# Side-chain changes in a minibinder against a bacterial ferredoxin

The surface that the binder covers on this bacterial ferredoxin consists mainly of two cysteine-containing loops and the short helices beside them. It offers exposed backbone, small and nonpolar side chains, and a few acidic groups. The binder is an 89-residue helical miniprotein. All structures and binding effects described here come from computation rather than experiment.

Target sequence: MARIIQNYEECIGCGTCAALCPKFWEMVEGEAKARPIGGKKDEETGEYELEVEESEIGCNQEAADACPVQIIQIR

Starting binder: SHHFKKYGVEELPESHQNVVRNVVMEIYYEVLNAEYKSKRELMYRVHSSVPARIDRQRRRLGVVLSSDEYFDVKVITNLVVKDIINDLQ

Co-folded model of the target and the binder:
Amino acid sequence: MARIIQNYEECIGCGTCAALCPKFWEMVEGEAKARPIGGKKDEETGEYELEVEESEIGCNQEAADACPVQIIQIR
Amino acid sequence: SHHFKKYGVEELPESHQNVVRNVVMEIYYEVLNAEYKSKRELMYRVHSSVPARIDRQRRRLGVVLSSDEYFDVKVITNLVVKDIINDLQ
């Protein structure tokens, strides 16, 4: 299993992750930020986390690479 | 530059291309003259400014962007800006 982790509070809403990886990333209406589809927010850290099979990381690597503030991690 | 071609700016309608180019050039010259403490601070400041710059440029140029067109322009602009700043480092 791989973990997709996003520092949501630092997201600036550039949209590149949602454009490059619409299967896993969506824009949040009203907050001008992105989040991982089906991800869970850790209320203590404010980060989103989504678990995927390692074979299904797919476009998440492109999304992480494109983030201009580098707040998407794949662990 | 090759950054524009890489992200398909030349495939956009000419009016949309002009919005992207003008925003990128504003940012480029601002970055050339900027003092900043870290690359992260620079990236945050520059990319956070993109929506307001698109809005100003589209109004100045008389360009109407639908919600989908605005999103595409924003994404392409951010991708181009990120690569240009990385080349300047």

The binder's third helix sets R40, Y44 and H47 against target E10, I12, P68 and V69. Its fourth helix runs F71, K74, V75, N78 and L79 along target G13 to A19, with F71 also reaching target M27 and K82 meeting target D65 to P68. Every change is made in the binder, and each design is built on and compared with the incumbent, the best design so far.

## F71V and L79V

The design with F71V and L79V is predicted to be strongly deleterious, and the starting binder remains the incumbent. Binder F71 lies against target G15, A19 and M27, and L79 against target T16. The variant cannot be placed reliably on the target. Valine shortens both side chains and favors helices less, but neither change is tested alone.

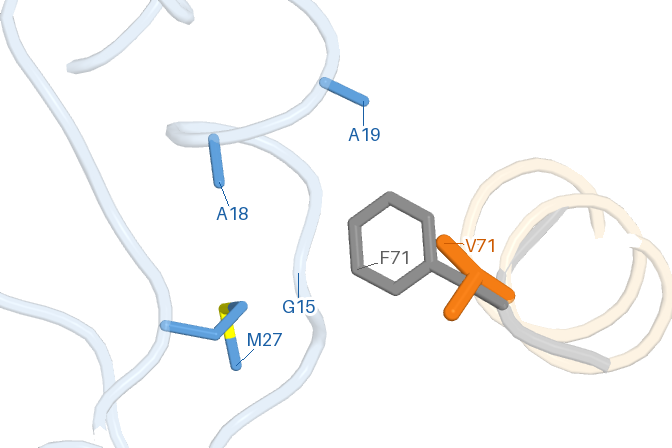
F71V near target G15, A18, A19 and M27, with the variant laid onto the earlier pose (old side chain gray, new one orange, target residues blue). Throughout, dashed lines are the polar contacts of just the one model drawn; the text goes by what most predictions agree on, which may be fewer bonds.

## S15E

S15E is predicted to be neutral and is not kept. Neither serine nor glutamate at this position in the binder's second helix makes lasting contact with the target, which probably explains why the added charge matters little.

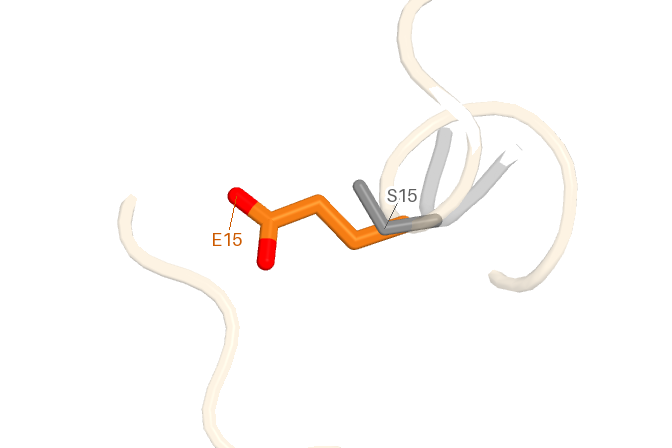
S15E, with no target residue close enough to be drawn.

## F71L and L79E

With F71L and L79E, the binder ranks far lower, so the incumbent stands. No dependable binding arrangement emerges. Leucine lacks the flat ring that covers target G15, A19 and M27, while glutamate puts a charge where leucine meets target T16. Either could be responsible.

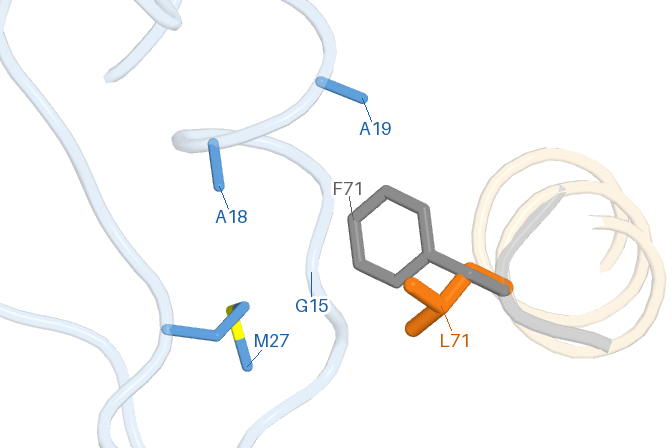
F71L beside target G15, A18, A19 and M27, with the variant superposed on the earlier pose.

## R60L and N78H

The pairing of R60L and N78H is predicted to be beneficial and becomes the incumbent. Binder position 60, in the third helix, stays clear of the target. At position 78, histidine gives up asparagine's hydrogen bond to the backbone of target C14 but still rests against that residue, and binder K74 now touches C14 too. A closer fit around the cysteine may outweigh the lost bond, although R60L could also contribute.

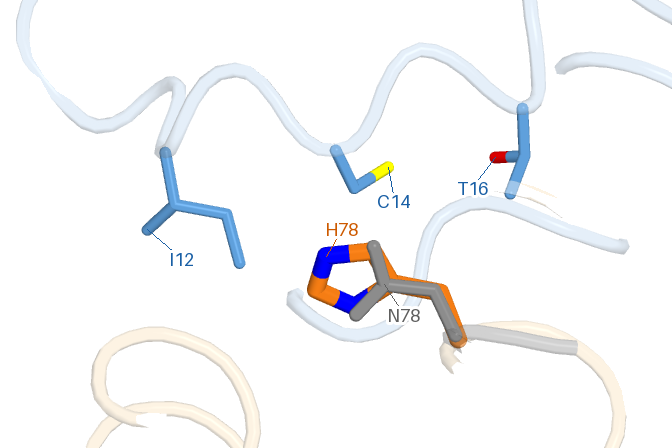
N78H with target I12, C14 and T16.

## F71H and V75A

Combining F71H and V75A makes the binder far less likely to bind, by the model, and both are dropped. In the incumbent, F71 covers target G15 and M27, and V75 sits against target G15, T16 and A19. The variant's placement is uncertain. A more polar ring and a smaller neighbor plausibly leave this patch poorly covered.

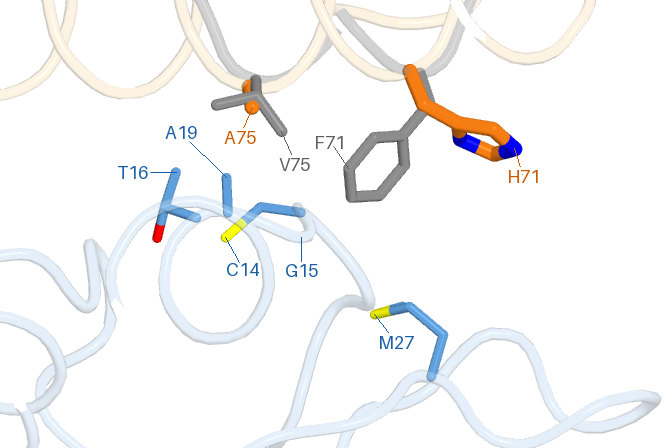
V75A and F71H with target C14, G15, T16, A19 and M27.

## F71N

F71N is predicted to be severely damaging and is discarded. Phenylalanine's contacts with target G15 and M27 disappear, and asparagine forms no stable replacement. This single change shows that binder position 71 matters in its own right. Glycine has no side chain, so a broad ring can lie close to the backbone there, which a short polar amide probably cannot match.

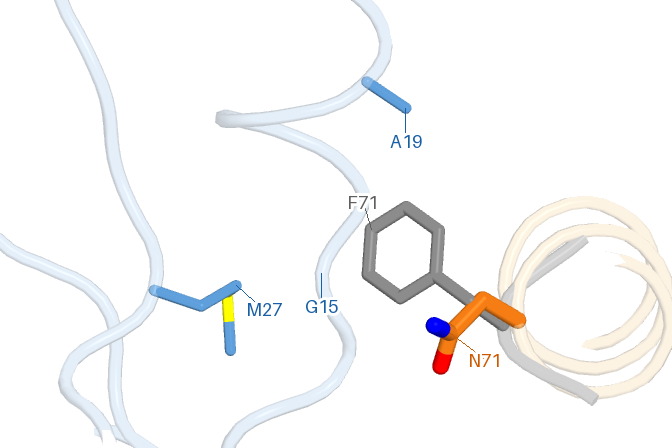
F71N with target G15, A19 and M27.

## M43Y and L79I

The binder carrying M43Y and L79I ranks far lower and is set aside. Position 43, in the third helix, only grazes target P68 with either side chain. At position 79, leucine's contact with target T16 becomes marginal. Isoleucine branches closer to the backbone and may fit less well, but the bulkier tyrosine could share the blame.

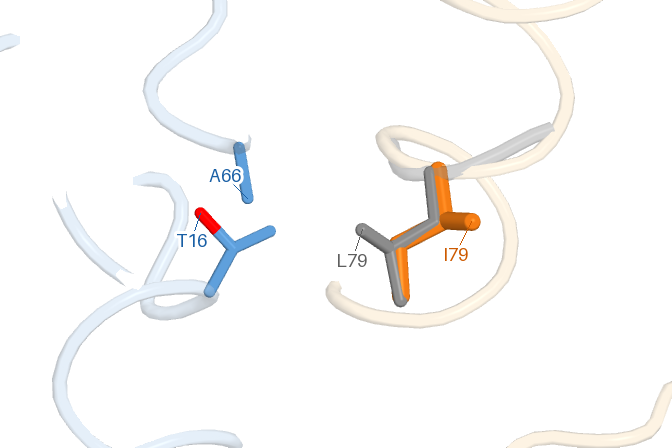
L79I with target T16 and A66.

## R40V

R40V is predicted to bind much worse, and arginine stays. The incumbent's R40 donates a hydrogen bond to the backbone of target V69, whereas the short, nonpolar valine has no sustained contact. Binder K82 also loses its hydrogen bond to the backbone of target D65 and its contact with P68. This suggests that R40 helps seat the binder along the whole loop.

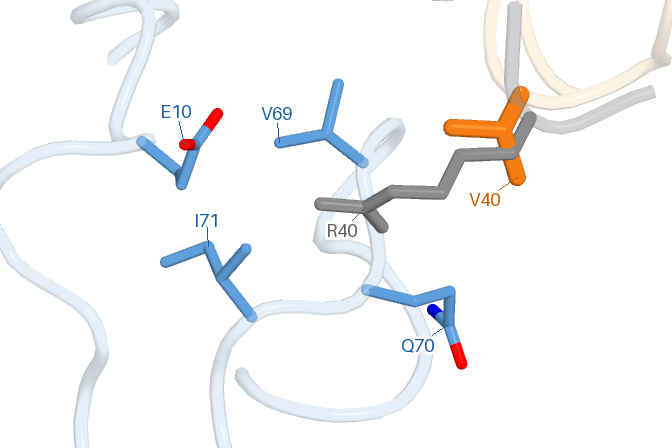
R40V with target E10, V69, Q70 and I71.

## H78M

H78M is predicted to be strongly deleterious, so histidine is retained. Both side chains lie against target C14, and the contacts therefore do not explain the difference. A compact, polar ring may suit the site better than a flexible thioether chain.

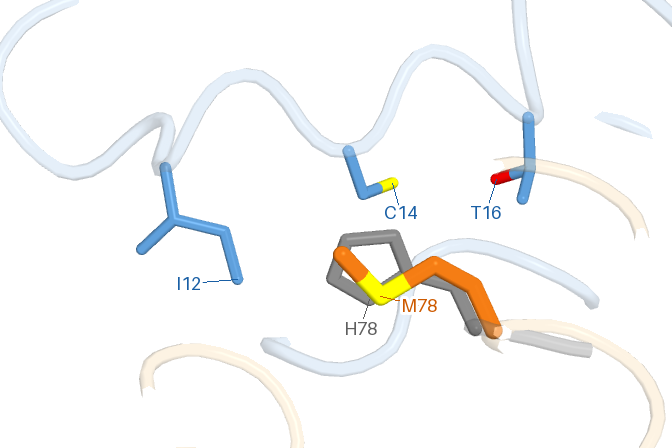
H78M with target I12, C14 and T16.

## R40H and F71Y

Together, R40H and F71Y rank far lower and are not adopted. Binder H40 touches target V69 but lacks arginine's hydrogen bond to its backbone. Binder Y71 stays against target G15 and gains a hydrogen bond to that backbone, but loses target M27. The new bond evidently does not compensate, though the cost cannot be divided between the changes.

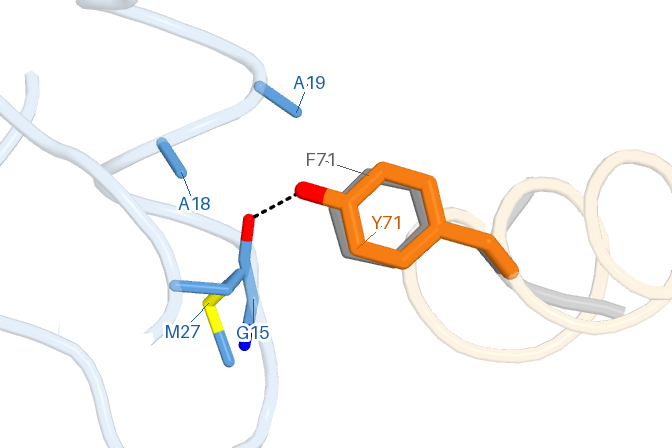
F71Y with target G15, A18, A19 and M27.

## E10M

Binder change E10M is predicted to be advantageous and gives the new incumbent. This loop position engages the target neither before nor after, so the contacts offer no explanation. Removing a negative charge might help against an acidic target, or the effect may lie within the binder's own fold.

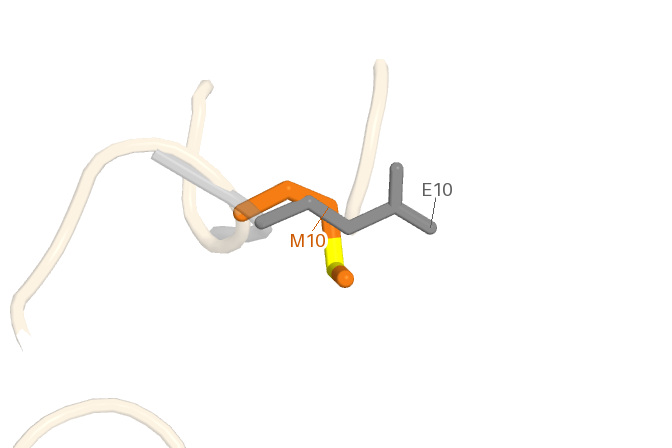
Binder E10M, with no target residue near enough to be shown.

## S48T and P51D

S48T with P51D is predicted to be tolerated, without displacing the incumbent. Both lie in the binder's third helix. Threonine's extra methyl group turns a glancing approach to target I12 into a definite contact, while position 51 remains off the interface. The added contact brings no net gain in this pairing.

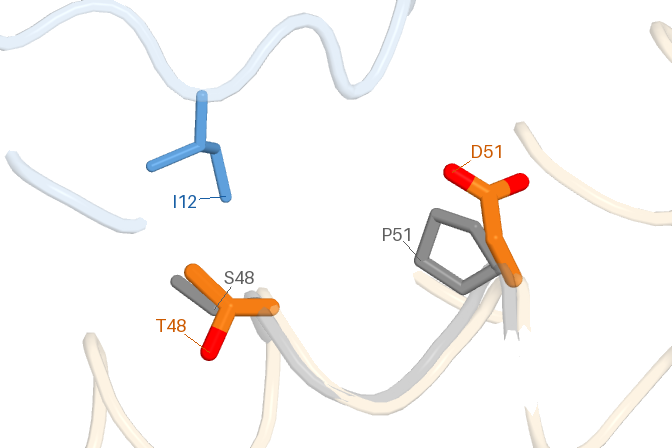
S48T and P51D with target I12.

## S48P, F71V and K74P

The design combining S48P, F71V and K74P is predicted to bind far worse and is rejected. All three binder positions disengage: 48 from target I12, 71 from target G15, A19 and M27, and 74 from its hydrogen bond to the target G13 backbone. Binder V75 also loses target G15, and K82 its bond to target D65. Prolines probably distort both interface helices, compounding the loss of the ring.

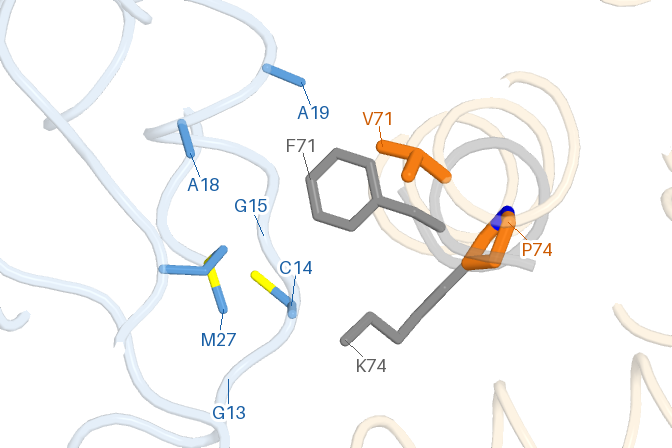
F71V and K74P with target G13, C14, G15, A18, A19 and M27.

## R40N, M43K and L79H

With R40N, M43K and L79H, the binder is much less likely to bind, by the model, and the incumbent is unchanged. The original residues bond to the backbone of target V69, brush target P68 and rest on target T16, respectively. The variant has no trustworthy docked position. Losing arginine's reach may be enough, given R40V, but the other changes are not isolated.

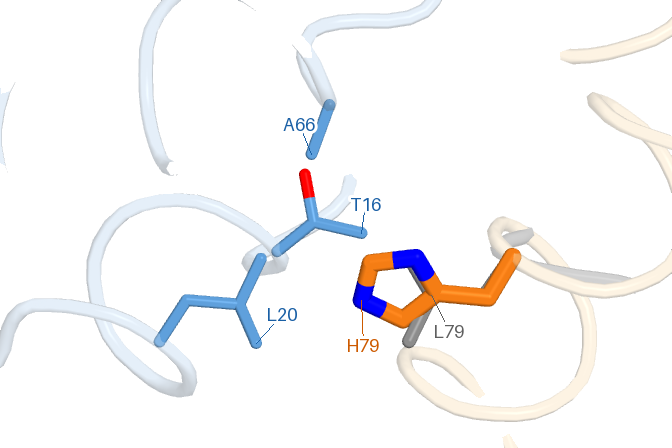
L79H near target T16, L20 and A66, with the variant overlaid on the earlier pose.

## V19I and S48T

V19I with S48T is predicted to be neutral, and neither is carried forward. Binder position 19, in the second helix, is away from the interface. T48 again makes fuller contact with target I12. A similar outcome with a different partner change suggests that this contact adds little.

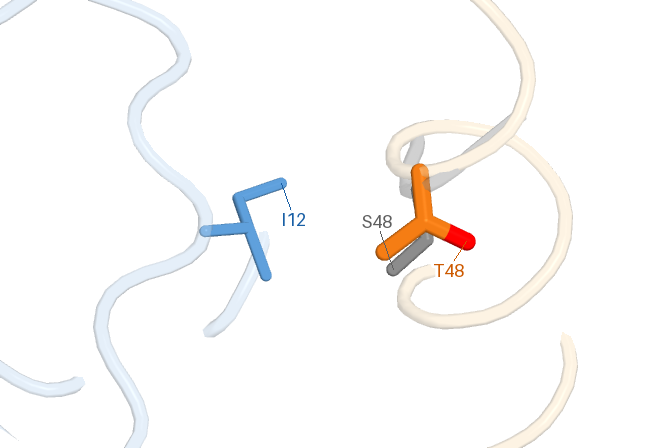
S48T with target I12.

## E35R, S67A and N86D

The set of E35R, S67A and N86D ranks higher and becomes the incumbent. Binder position 35 lies in a loop, and 67 and 86 in the fourth helix; none holds a contact with the target before or after. Altered charge distribution or alanine's preference for helices could help, but the contacts do not account for the gain, and no single change can be credited.

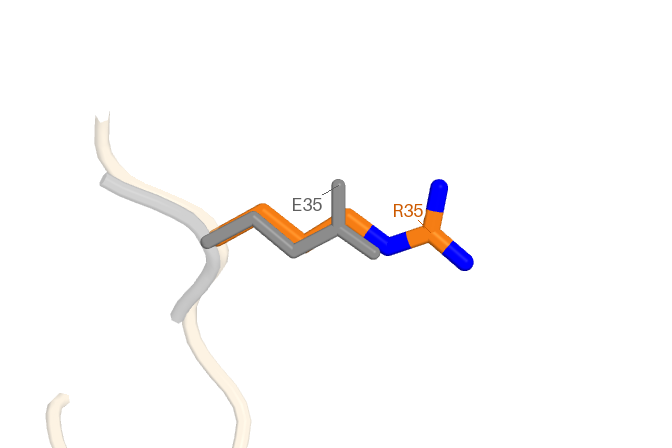
E35R, with no target residue within drawing distance.

## A52E and H78N

A52E with H78N is predicted to bind worse, so the incumbent holds. Binder position 52, in the third helix, stays out of contact. Restoring N78 recovers the hydrogen bond to the backbone of target C14, but binder K74 no longer touches that cysteine. This mirrors the N78H design and supports histidine, although both comparisons include a second change.

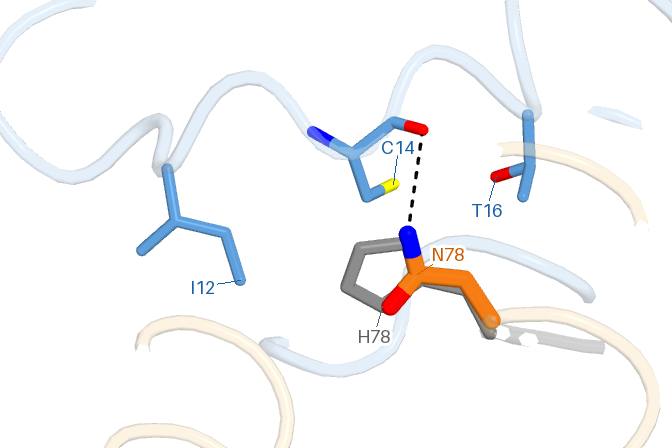
H78N with target I12, C14 and T16.

## R40F, Y44R and H47Y

The combination of R40F, Y44R and H47Y is predicted to be highly damaging and is not kept. The incumbent's R40 forms a salt bridge with target E10 and a hydrogen bond to the target V69 backbone, whereas F40 only skims V69. Binder R44 takes up the salt bridge, bonds to the E10 backbone and still touches target I12, but loses tyrosine's contact with V69. Binder Y47 adds target I12 to its contact with P68. These gains apparently cannot replace the hold on V69, though the three effects are not separated.

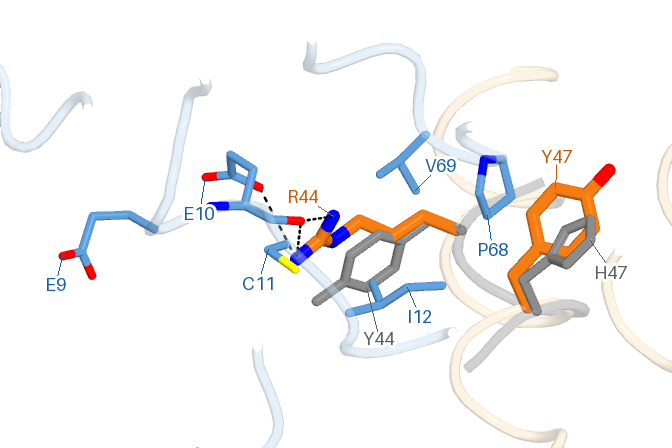
Y44R and H47Y with target E9, E10, C11, I12, P68 and V69.

## The resulting complex

The best design overall carries E10M, E35R, R60L, S67A, N78H and N86D. It ranks far higher than the starting binder, and its interface is predicted with confidence. Of these changes, only N78H touches the target.

Best binder: SHHFKKYGVMELPESHQNVVRNVVMEIYYEVLNARYKSKRELMYRVHSSVPARIDRQRRLLGVVLSADEYFDVKVITHLVVKDIIDDLQ

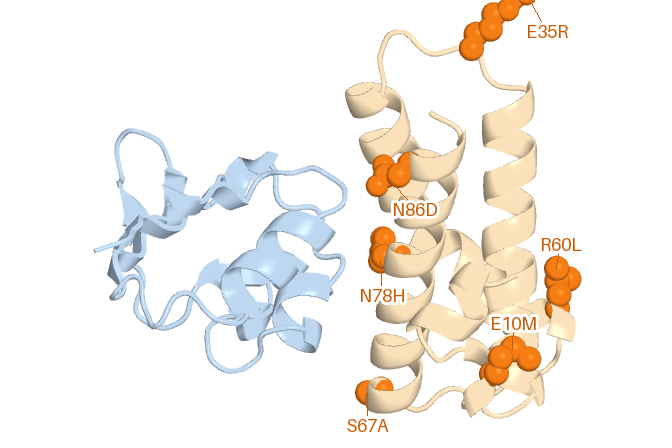
The whole complex, with the target pale blue, the binder pale orange and the side chains that differ from the start as orange spheres.

## What this target wants from a binder

The predictions favor a long, positively charged hydrogen-bond donor at binder position 40, where arginine reaches target E10 and the V69 backbone. They favor a nonpolar aromatic ring at 71, with phenylalanine covering target G15 and M27, and histidine at 78, against target C14. Each of these positions is supported by a single change.

Evidence for the rest comes from combined changes or contacts alone. Binder V75 and L79 supply aliphatic side chains for target G15, T16 and A19, while Y44 and H47 lay rings over target I12, V69 and P68. Binder K74 and K82 donate hydrogen bonds to the backbones of target G13 and D65 and lie along the neighboring residues.

The predictions argue against shortening R40, replacing F71 with smaller or more polar residues, and putting methionine at 78. Less directly, they disfavor replacing L79 or adding prolines to the interface helices. An extra hydrogen bond or contact does not ensure a higher rank, and positions away from the interface are worth varying while these anchors stay in place.